The site on this target, a DUF3077 domain-containing protein from Pseudomonas, posed a mixed chemical problem. Its helices present hydrocarbon side chains, which favor burial, close beside charged ones, which give up water reluctantly unless offered a polar partner. A helical minibinder of 94 residues had to accommodate both.

Target sequence: MDRYEPVNKSGITNAPTEELIKSMSQVAATLRSSFTLLLSAAVRLAEAGQDEEASGLVKLAKVIEDAEDTMRIHTKDASEGKIVKLNLH

Starting binder: SSIVEEIEEQFDELIKELMEEEEDEDEEEEEEDEEEIEEIVELFRRIIKRIEKSPPAKQKRVVRILFAWLKWRIKKILRRRRRRRRRRRRRRRQ

The predicted pose of the binder on its target:
Amino acid sequence: MDRYEPVNKSGITNAPTEELIKSMSQVAATLRSSFTLLLSAAVRLAEAGQDEEASGLVKLAKVIEDAEDTMRIHTKDASEGKIVKLNLH
Amino acid sequence: SSIVEEIEEQFDELIKELMEEEEDEDEEEEEEDEEEIEEIVELFRRIIKRIEKSPPAKQKRVVRILFAWLKWRIKKILRRRRRRRRRRRRRRRQ
């Protein structure tokens, strides 16, 4: 709304950056939910004796966990003012 | 079951190794690590509870696949703590 106005006590973030933070947090939450689902499915597959399929889901879950970690690092960096989004033009 | 007991012992040893690094001086980052550790411990308990009454062959499959992954996660936290400790003890800034 007021993208030219200082928006918080730190004075480091602006409205576009705050929207970016919200977006990255939502992606991280989605990755967390996907991770939880994949883990649950991997347990059921392993219990059923489908070891290669379970192992594949665990490998995918590792990739998703790493992506969540990266997204949370970027979210933290933006909240600390290390990443800034500008509406140029 | 002896499979479950063996894995619980291995998990406890990994957690003990991780806790020895807890004496790091960076308390802010340690709180985030402790929440992650609690999640790992809770996840381990849920897996054990799910398989404790399963036949040994099923226990073995689940343990082989999922404990390797839990071990990997614990070691990831351990490496992160060691890097933080090394950086604080050096005079270099990052």

All structures and outcomes here were computed by structure prediction, and none was measured in a laboratory. Each mutant was made from the best design so far, the baseline, and its edits were kept only if it outranked that design. The starting binder could not be placed on the target with confidence.

## Mutant 1: position 58

The variant with K to G at position 58, in the binder's third helix, showed reduced predicted binding. Neither version had a reliable placement, so contacts could not explain the decline. Glycine tends to destabilize helices, which may have contributed.

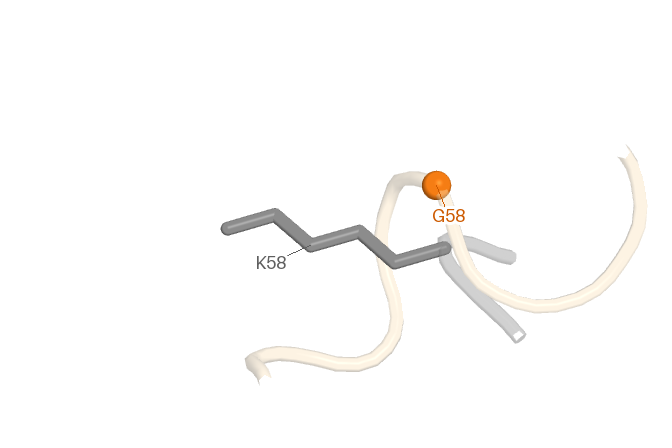
K to G at position 58, with no target residue near enough to draw; close-ups show old side chains in gray, new ones in orange and target residues in blue. Each close-up shows one of several predicted models, with close polar atoms joined by dashes; the discussion ignores those that don't recur across predictions.

## Mutant 2: position 69

With W to Y at position 69, also in the third helix, the modelled complex seemed far more tightly bound. A definite interface emerged, in which the tyrosine lay against the target's L39, V58 and K62 and hydrogen-bonded to its E65. A smaller ring tipped with a hydroxyl plausibly suited this boundary between hydrocarbon and charge. The mutant became the baseline.

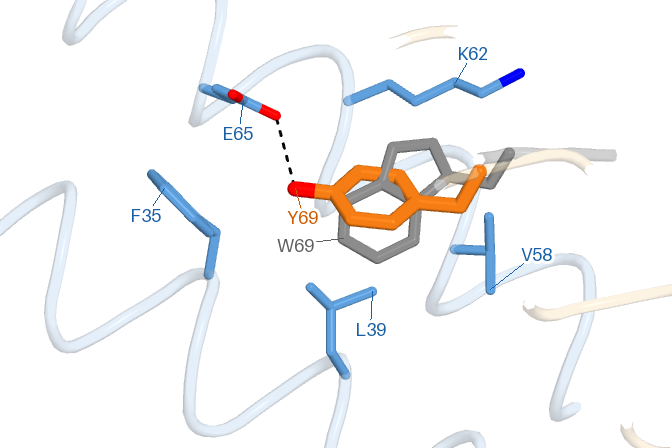
W to Y at position 69, with the target's F35, L39, V58, K62 and E65.

## Mutant 3: positions 61 and 73

What R to H at position 61 and R to K at position 73 did together was boost predicted binding greatly. Both lay in the third helix. Histidine kept the arginine's contacts with the target's A46, G49 and D51, replacing the salt bridge to D51 with a hydrogen bond. Lysine preserved a salt bridge to the target's E65 while shedding the arginine's close approach to the like-charged target residue R32.

Elsewhere, the binder's E28 paired with the target's K76, and the binder's L43 and I65 met the target's L39 and A42, respectively, although binder residues L66 and Y69 gave up some nonpolar contacts. Relief of repulsion and a better fit may both have helped, but neither edit could be credited alone. Both passed into the new baseline.

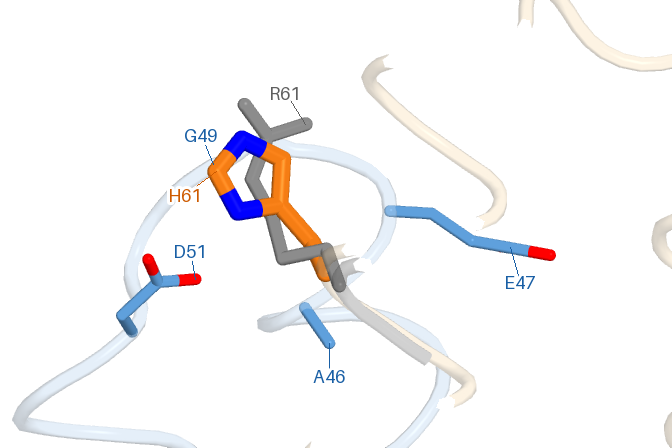
R to H at position 61, with the target's A46, E47, G49 and D51.

## Mutant 4: positions 51 and 76

The variant with I to L at position 51 and K to I at position 76 showed sharply reduced predicted binding and had no dependable placement. The binder's I51, in the second helix, had only grazed the target's E47, whereas its K76, in the third, had formed salt bridges with the target's D66 and D69. Removing that charge was the likelier cause, though this pairing did not isolate it.

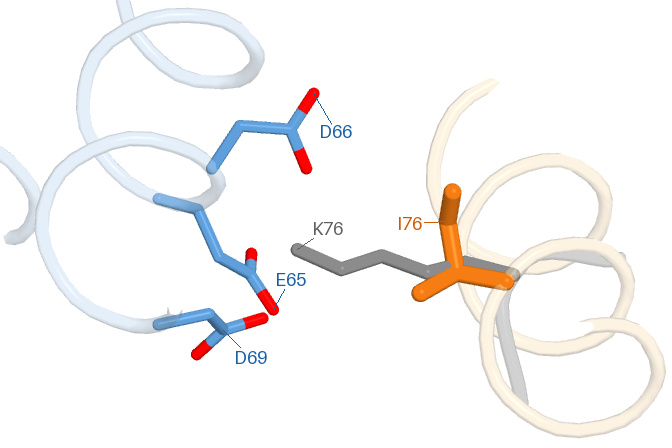
K to I at position 76, laid onto the baseline pose, with the target's E65, D66 and D69.

## Mutant 5: position 62

With V to A at position 62, in the third helix, the predicted complex seemed more loosely bound. Valine had rested against the target's V43, A46 and E47, but alanine reached only E47. The binder's I65 also lost touch with the target's V43 and V58. The smaller side chain probably left this patch underfilled, despite new nonpolar contacts from the second helix.

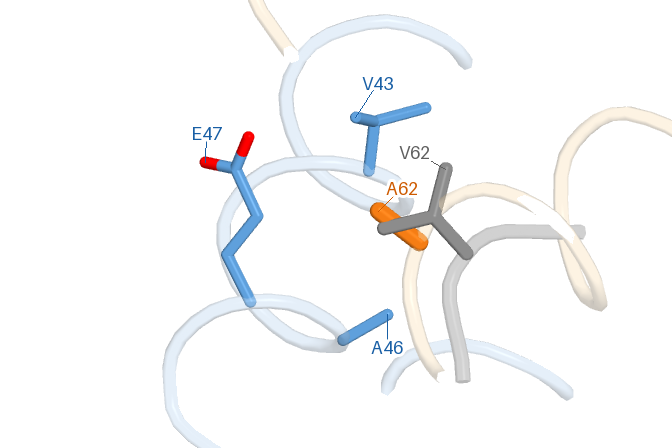
V to A at position 62, with the target's V43, A46 and E47.

## Mutant 6: position 68

What A to E at position 68 did was leave predicted binding essentially as it was. This third-helix alanine had just brushed the target's K62. Glutamate formed a salt bridge with that lysine, hydrogen-bonded to the target's S55 and lay against its V58. The cost of stripping water from a carboxylate may have cancelled these gains, and the edit was not kept.

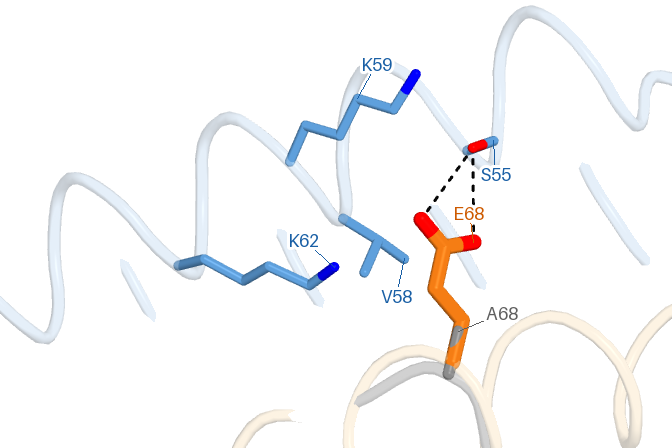
A to E at position 68, with the target's S55, V58, K59 and K62.

## Mutant 7: positions 28 and 32

The variant with E to K at position 28 and E to R at position 32, both in the second helix, showed reduced predicted binding. The binder's E28 had formed a salt bridge with the target's K76, and its replacement found no lasting partner. Position 32 traded a marginal contact with that same lysine for one with the target's D69. The broken ion pair offered a plausible explanation, but the two reversals were not separated.

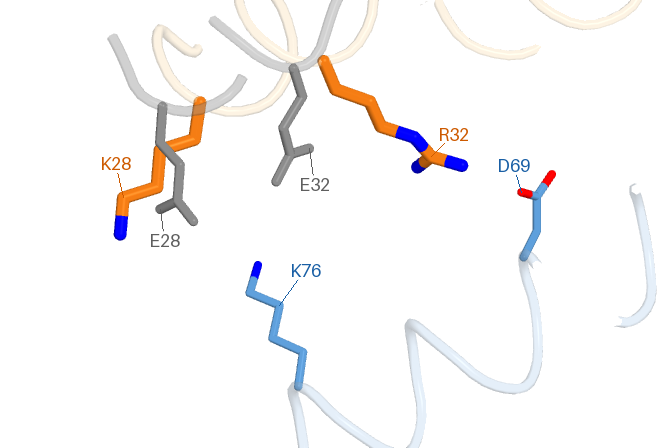
E to K at position 28 and E to R at position 32, with the target's D69 and K76.

## Mutant 8: positions 43 and 50

With L to I at position 43 and R to H at position 50, the modelled complex seemed far more loosely bound, and its arrangement became uncertain. In the baseline's second helix, L43 had touched the target's L39, and R50 had formed a salt bridge with the target's E47. Histidine, shorter and mostly neutral, would replace that bridge poorly, but isoleucine's different branching could also have interfered.

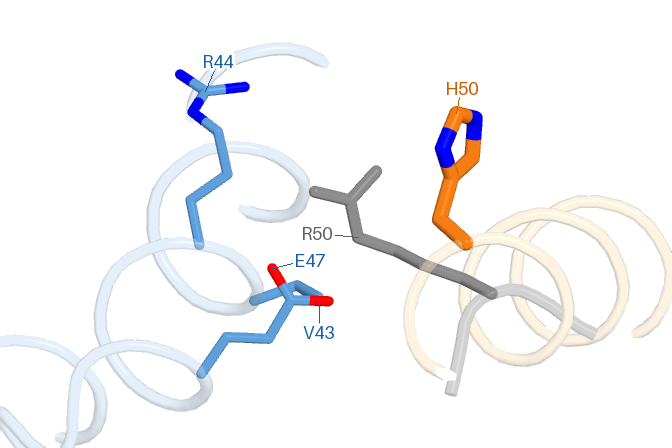
R to H at position 50, laid onto the baseline pose, with the target's V43, R44 and E47.

## Mutant 9: position 65

What I to V at position 65 did was leave predicted binding about level. From the third helix, isoleucine had spanned the target's A42, V43, A46, A54 and V58, while valine retained only A46 and V58. Preserving the branch at the beta carbon may have mattered more than covering the whole patch. The baseline kept isoleucine.

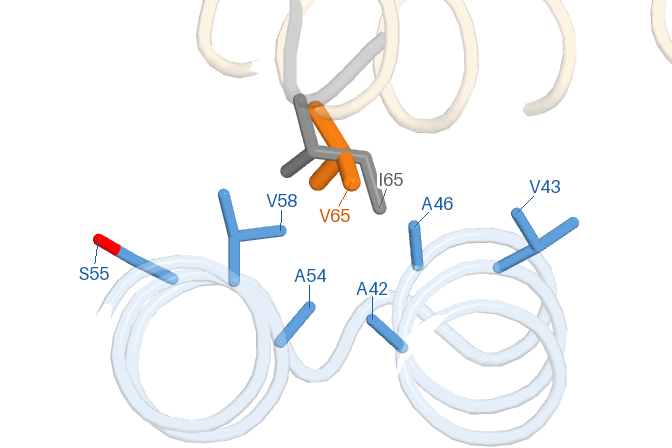
I to V at position 65, with the target's A42, V43, A46, A54, S55 and V58.

## Mutant 10: position 76

The variant with K to G at position 76 showed greatly reduced predicted binding, with no trustworthy placement. Glycine could not reproduce the lysine's salt bridges to the target's D66 and D69, and may also have loosened the helix. Together with mutant 4, this suggested that the acidic pair needed a positive partner.

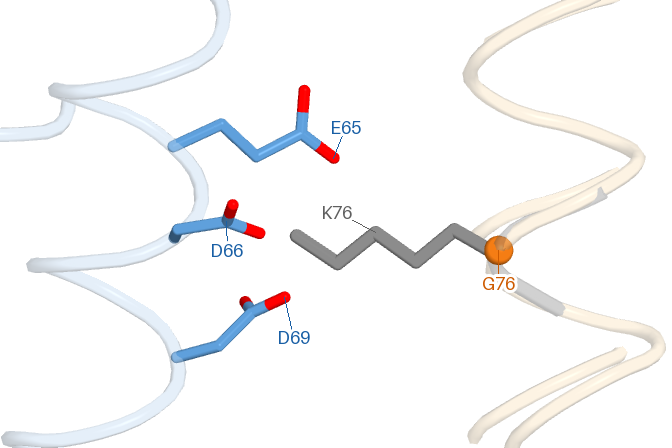
K to G at position 76, laid onto the baseline pose, with the target's E65, D66 and D69.

## Mutant 11: position 61

With H to M at position 61, the predicted complex seemed much more loosely bound. Methionine still touched the target's A46 and D51, but lost the hydrogen bond to D51 and the contact with its G49. The binder's I65 lost some packing, and its E28 lost its salt bridge. Covering a carboxylate without offering a donor was probably costly.

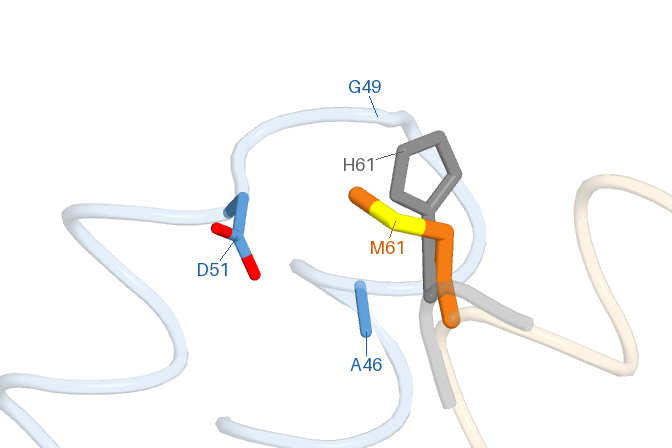
H to M at position 61, with the target's A46, G49 and D51.

## Mutant 12: position 6

What E to A at position 6 did was reduce predicted binding steeply. Neither side chain, in the binder's first helix, made a persistent target contact. The binder's E28 lost its bridge to the target's K76, and the binder's K58 settled against the target's E47, but the contacts did not explain how this edit had so large an effect.

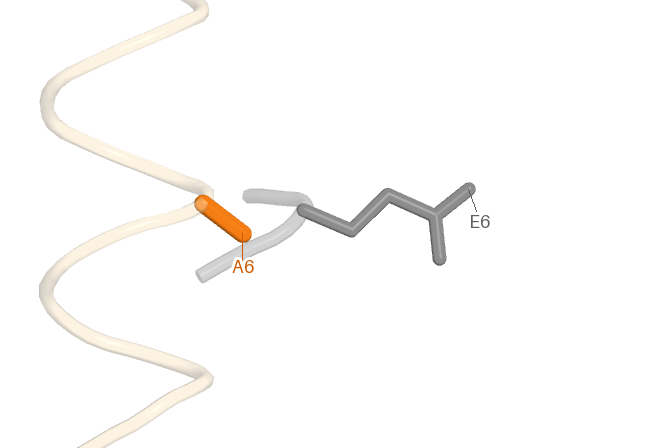
E to A at position 6, with no target residue near enough to draw.

## Mutant 13: positions 50 and 62

The variant with R to N at position 50 and V to L at position 62 showed much weaker predicted binding and could not be positioned reliably. Asparagine lacked the charge and reach with which arginine had engaged the target's E47. Leucine may have crowded the space valine had occupied beside the target's V43, A46 and E47. Either edit could have been responsible.

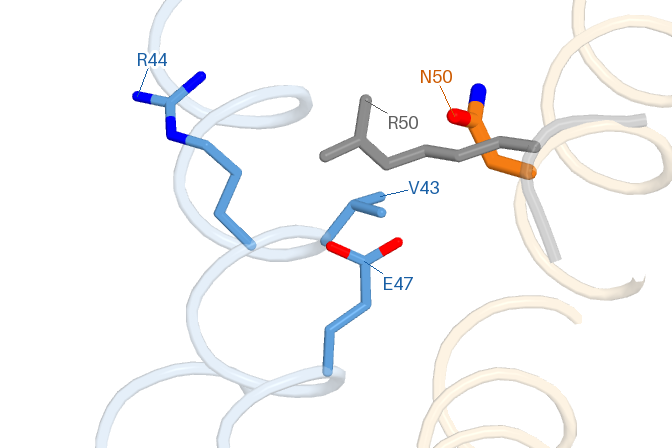
R to N at position 50, laid onto the baseline pose, with the target's V43, R44 and E47.

## Mutant 14: position 58

With K to Y at position 58, the modelled complex seemed far more loosely bound and lost its defined arrangement. The lysine had only skimmed the target's E47, which hardly accounted for the drop. Since glycine here had also fared worse, a long, positive side chain near that acid may have been useful.

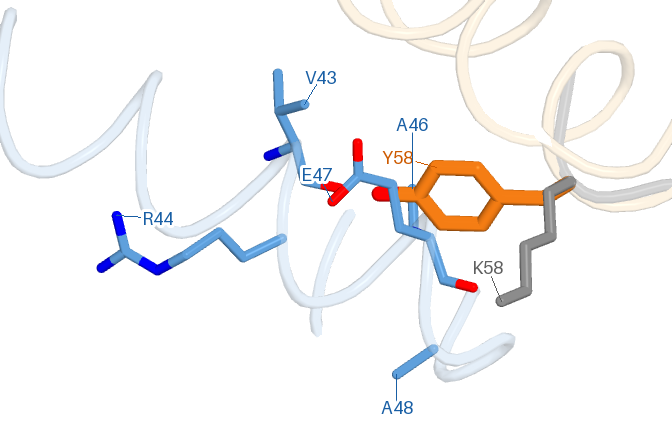
K to Y at position 58, laid onto the baseline pose, with the target's V43, R44, A46, E47 and A48.

## Mutant 15: position 69

What Y to F at position 69 did was cut predicted binding sharply. In the baseline, tyrosine had lain against the target's F35 and E65 and hydrogen-bonded to the latter. Phenylalanine kept F35 and touched the target's K62, but lost E65. Salt bridges from the binder's E28 and R64 also disappeared. As only the hydroxyl had been removed, its bond probably helped set the whole interface. Tryptophan's donor, differently placed, had apparently been no substitute.

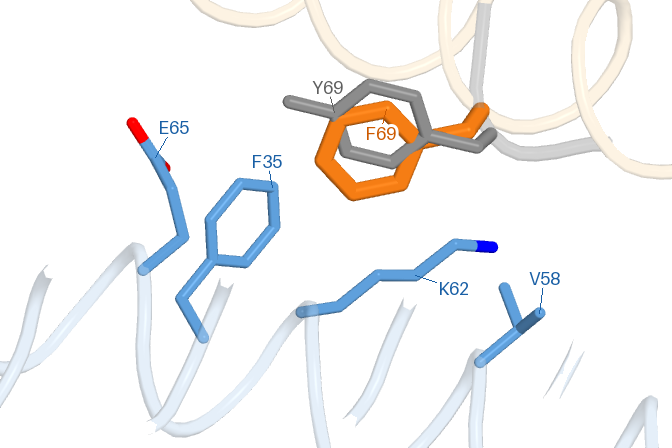
Y to F at position 69, with the target's F35, V58, K62 and E65.

## Mutant 16: position 47

The variant with I to V at position 47, in the second helix, showed essentially unchanged predicted binding. Valine lost the isoleucine's contact with the target's V43, but the binder's R50 moved against that residue, and its S54 hydrogen-bonded to the target's E47. These gains may have offset the losses, which included the binder's E39 bridge to the target's R32. The baseline stood.

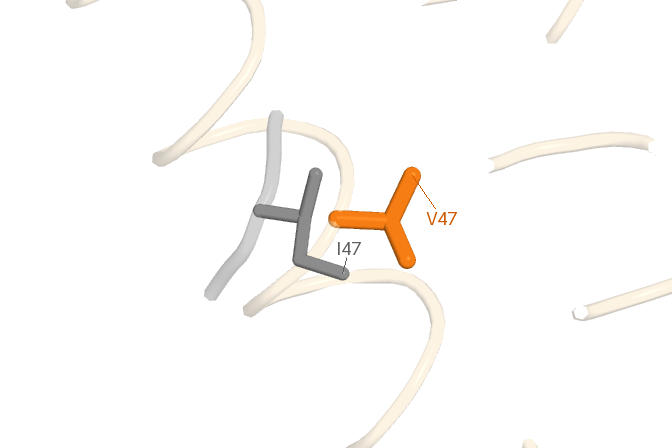
I to V at position 47, with no target residue near enough to draw.

## Mutant 17: position 62

With V to R at position 62, the predicted complex seemed far more loosely bound, with no credible placement. Although the target's E47 offered a possible partner, arginine probably brought too much bulk and charge against the target's V43 and A46. Read alongside the alanine and leucine mutants, this suggested a snug, valine-sized space.

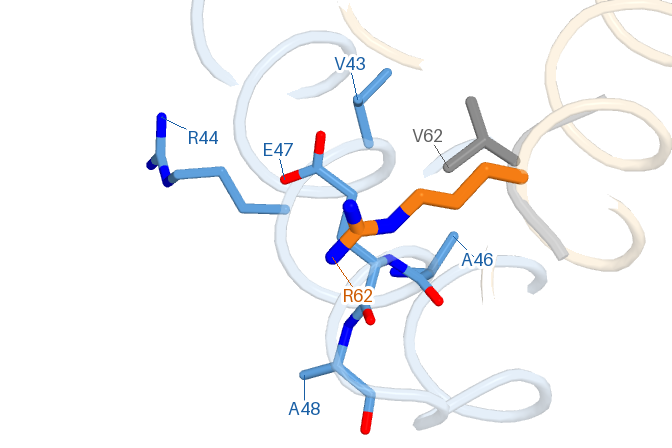
V to R at position 62, laid onto the baseline pose, with the target's V43, R44, A46, E47 and A48.

## Mutant 18: position 65

What I to L at position 65 did was lower predicted binding greatly. Leucine kept the target's A42, A54 and V58 but lost its V43 and A46, and the binder's R64 no longer bridged to the target's D51. Because valine had been tolerated while isoleucine's own isomer was not, branching appeared to matter more than volume.

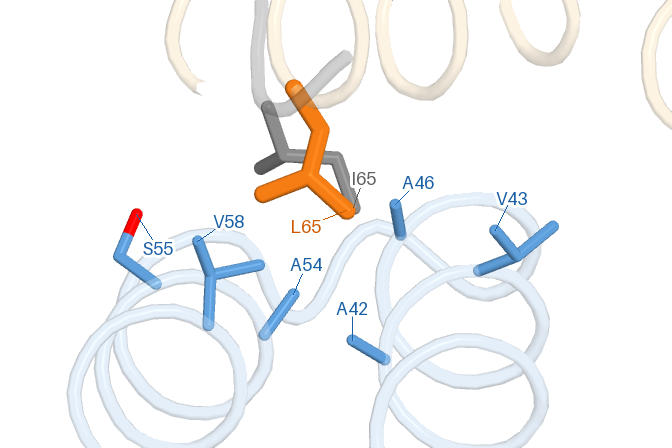
I to L at position 65, with the target's A42, V43, A46, A54, S55 and V58.

## The final design and its site

The best design overall was mutant 3, which carried W to Y at position 69, R to H at position 61 and R to K at position 73. It had a confidently modelled interface and far stronger predicted binding than the start.

Final binder: SSIVEEIEEQFDELIKELMEEEEDEDEEEEEEDEEEIEEIVELFRRIIKRIEKSPPAKQKHVVRILFAYLKWKIKKILRRRRRRRRRRRRRRRQ

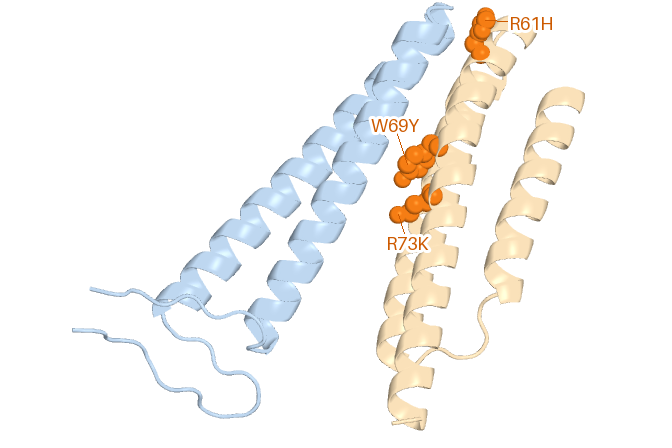
The whole final complex, with the target in pale blue, the binder in pale orange and side chains that differed from the start as orange spheres.

The predictions favored compact, beta-branched side chains at the center of the binder's third helix: valine at position 62 against the target's V43 and A46, and isoleucine or valine at position 65 against its A46 and V58. On either side, they favored rings able to hydrogen-bond, with binder H61 meeting the target's D51 and binder Y69 meeting its E65.

Complementary charges completed the favored interface, most clearly a lysine at binder position 76 facing the target's D66 and D69. Support was less direct for the binder's R50, K73 and E28, paired respectively with the target's E47, E65 and K76, because they were edited only in combination. The binder's W72, R64 and E39 made contacts but went untested, while positions 47 and 68 tolerated the edits tried.

The predictions argued against resizing binder position 62, placing leucine at 65, removing the hydrogen-bonding groups at 61 and 69, or neutralizing 76. They also favored leaving the binder's E6 and K58 alone, although neither had much direct contact with the target.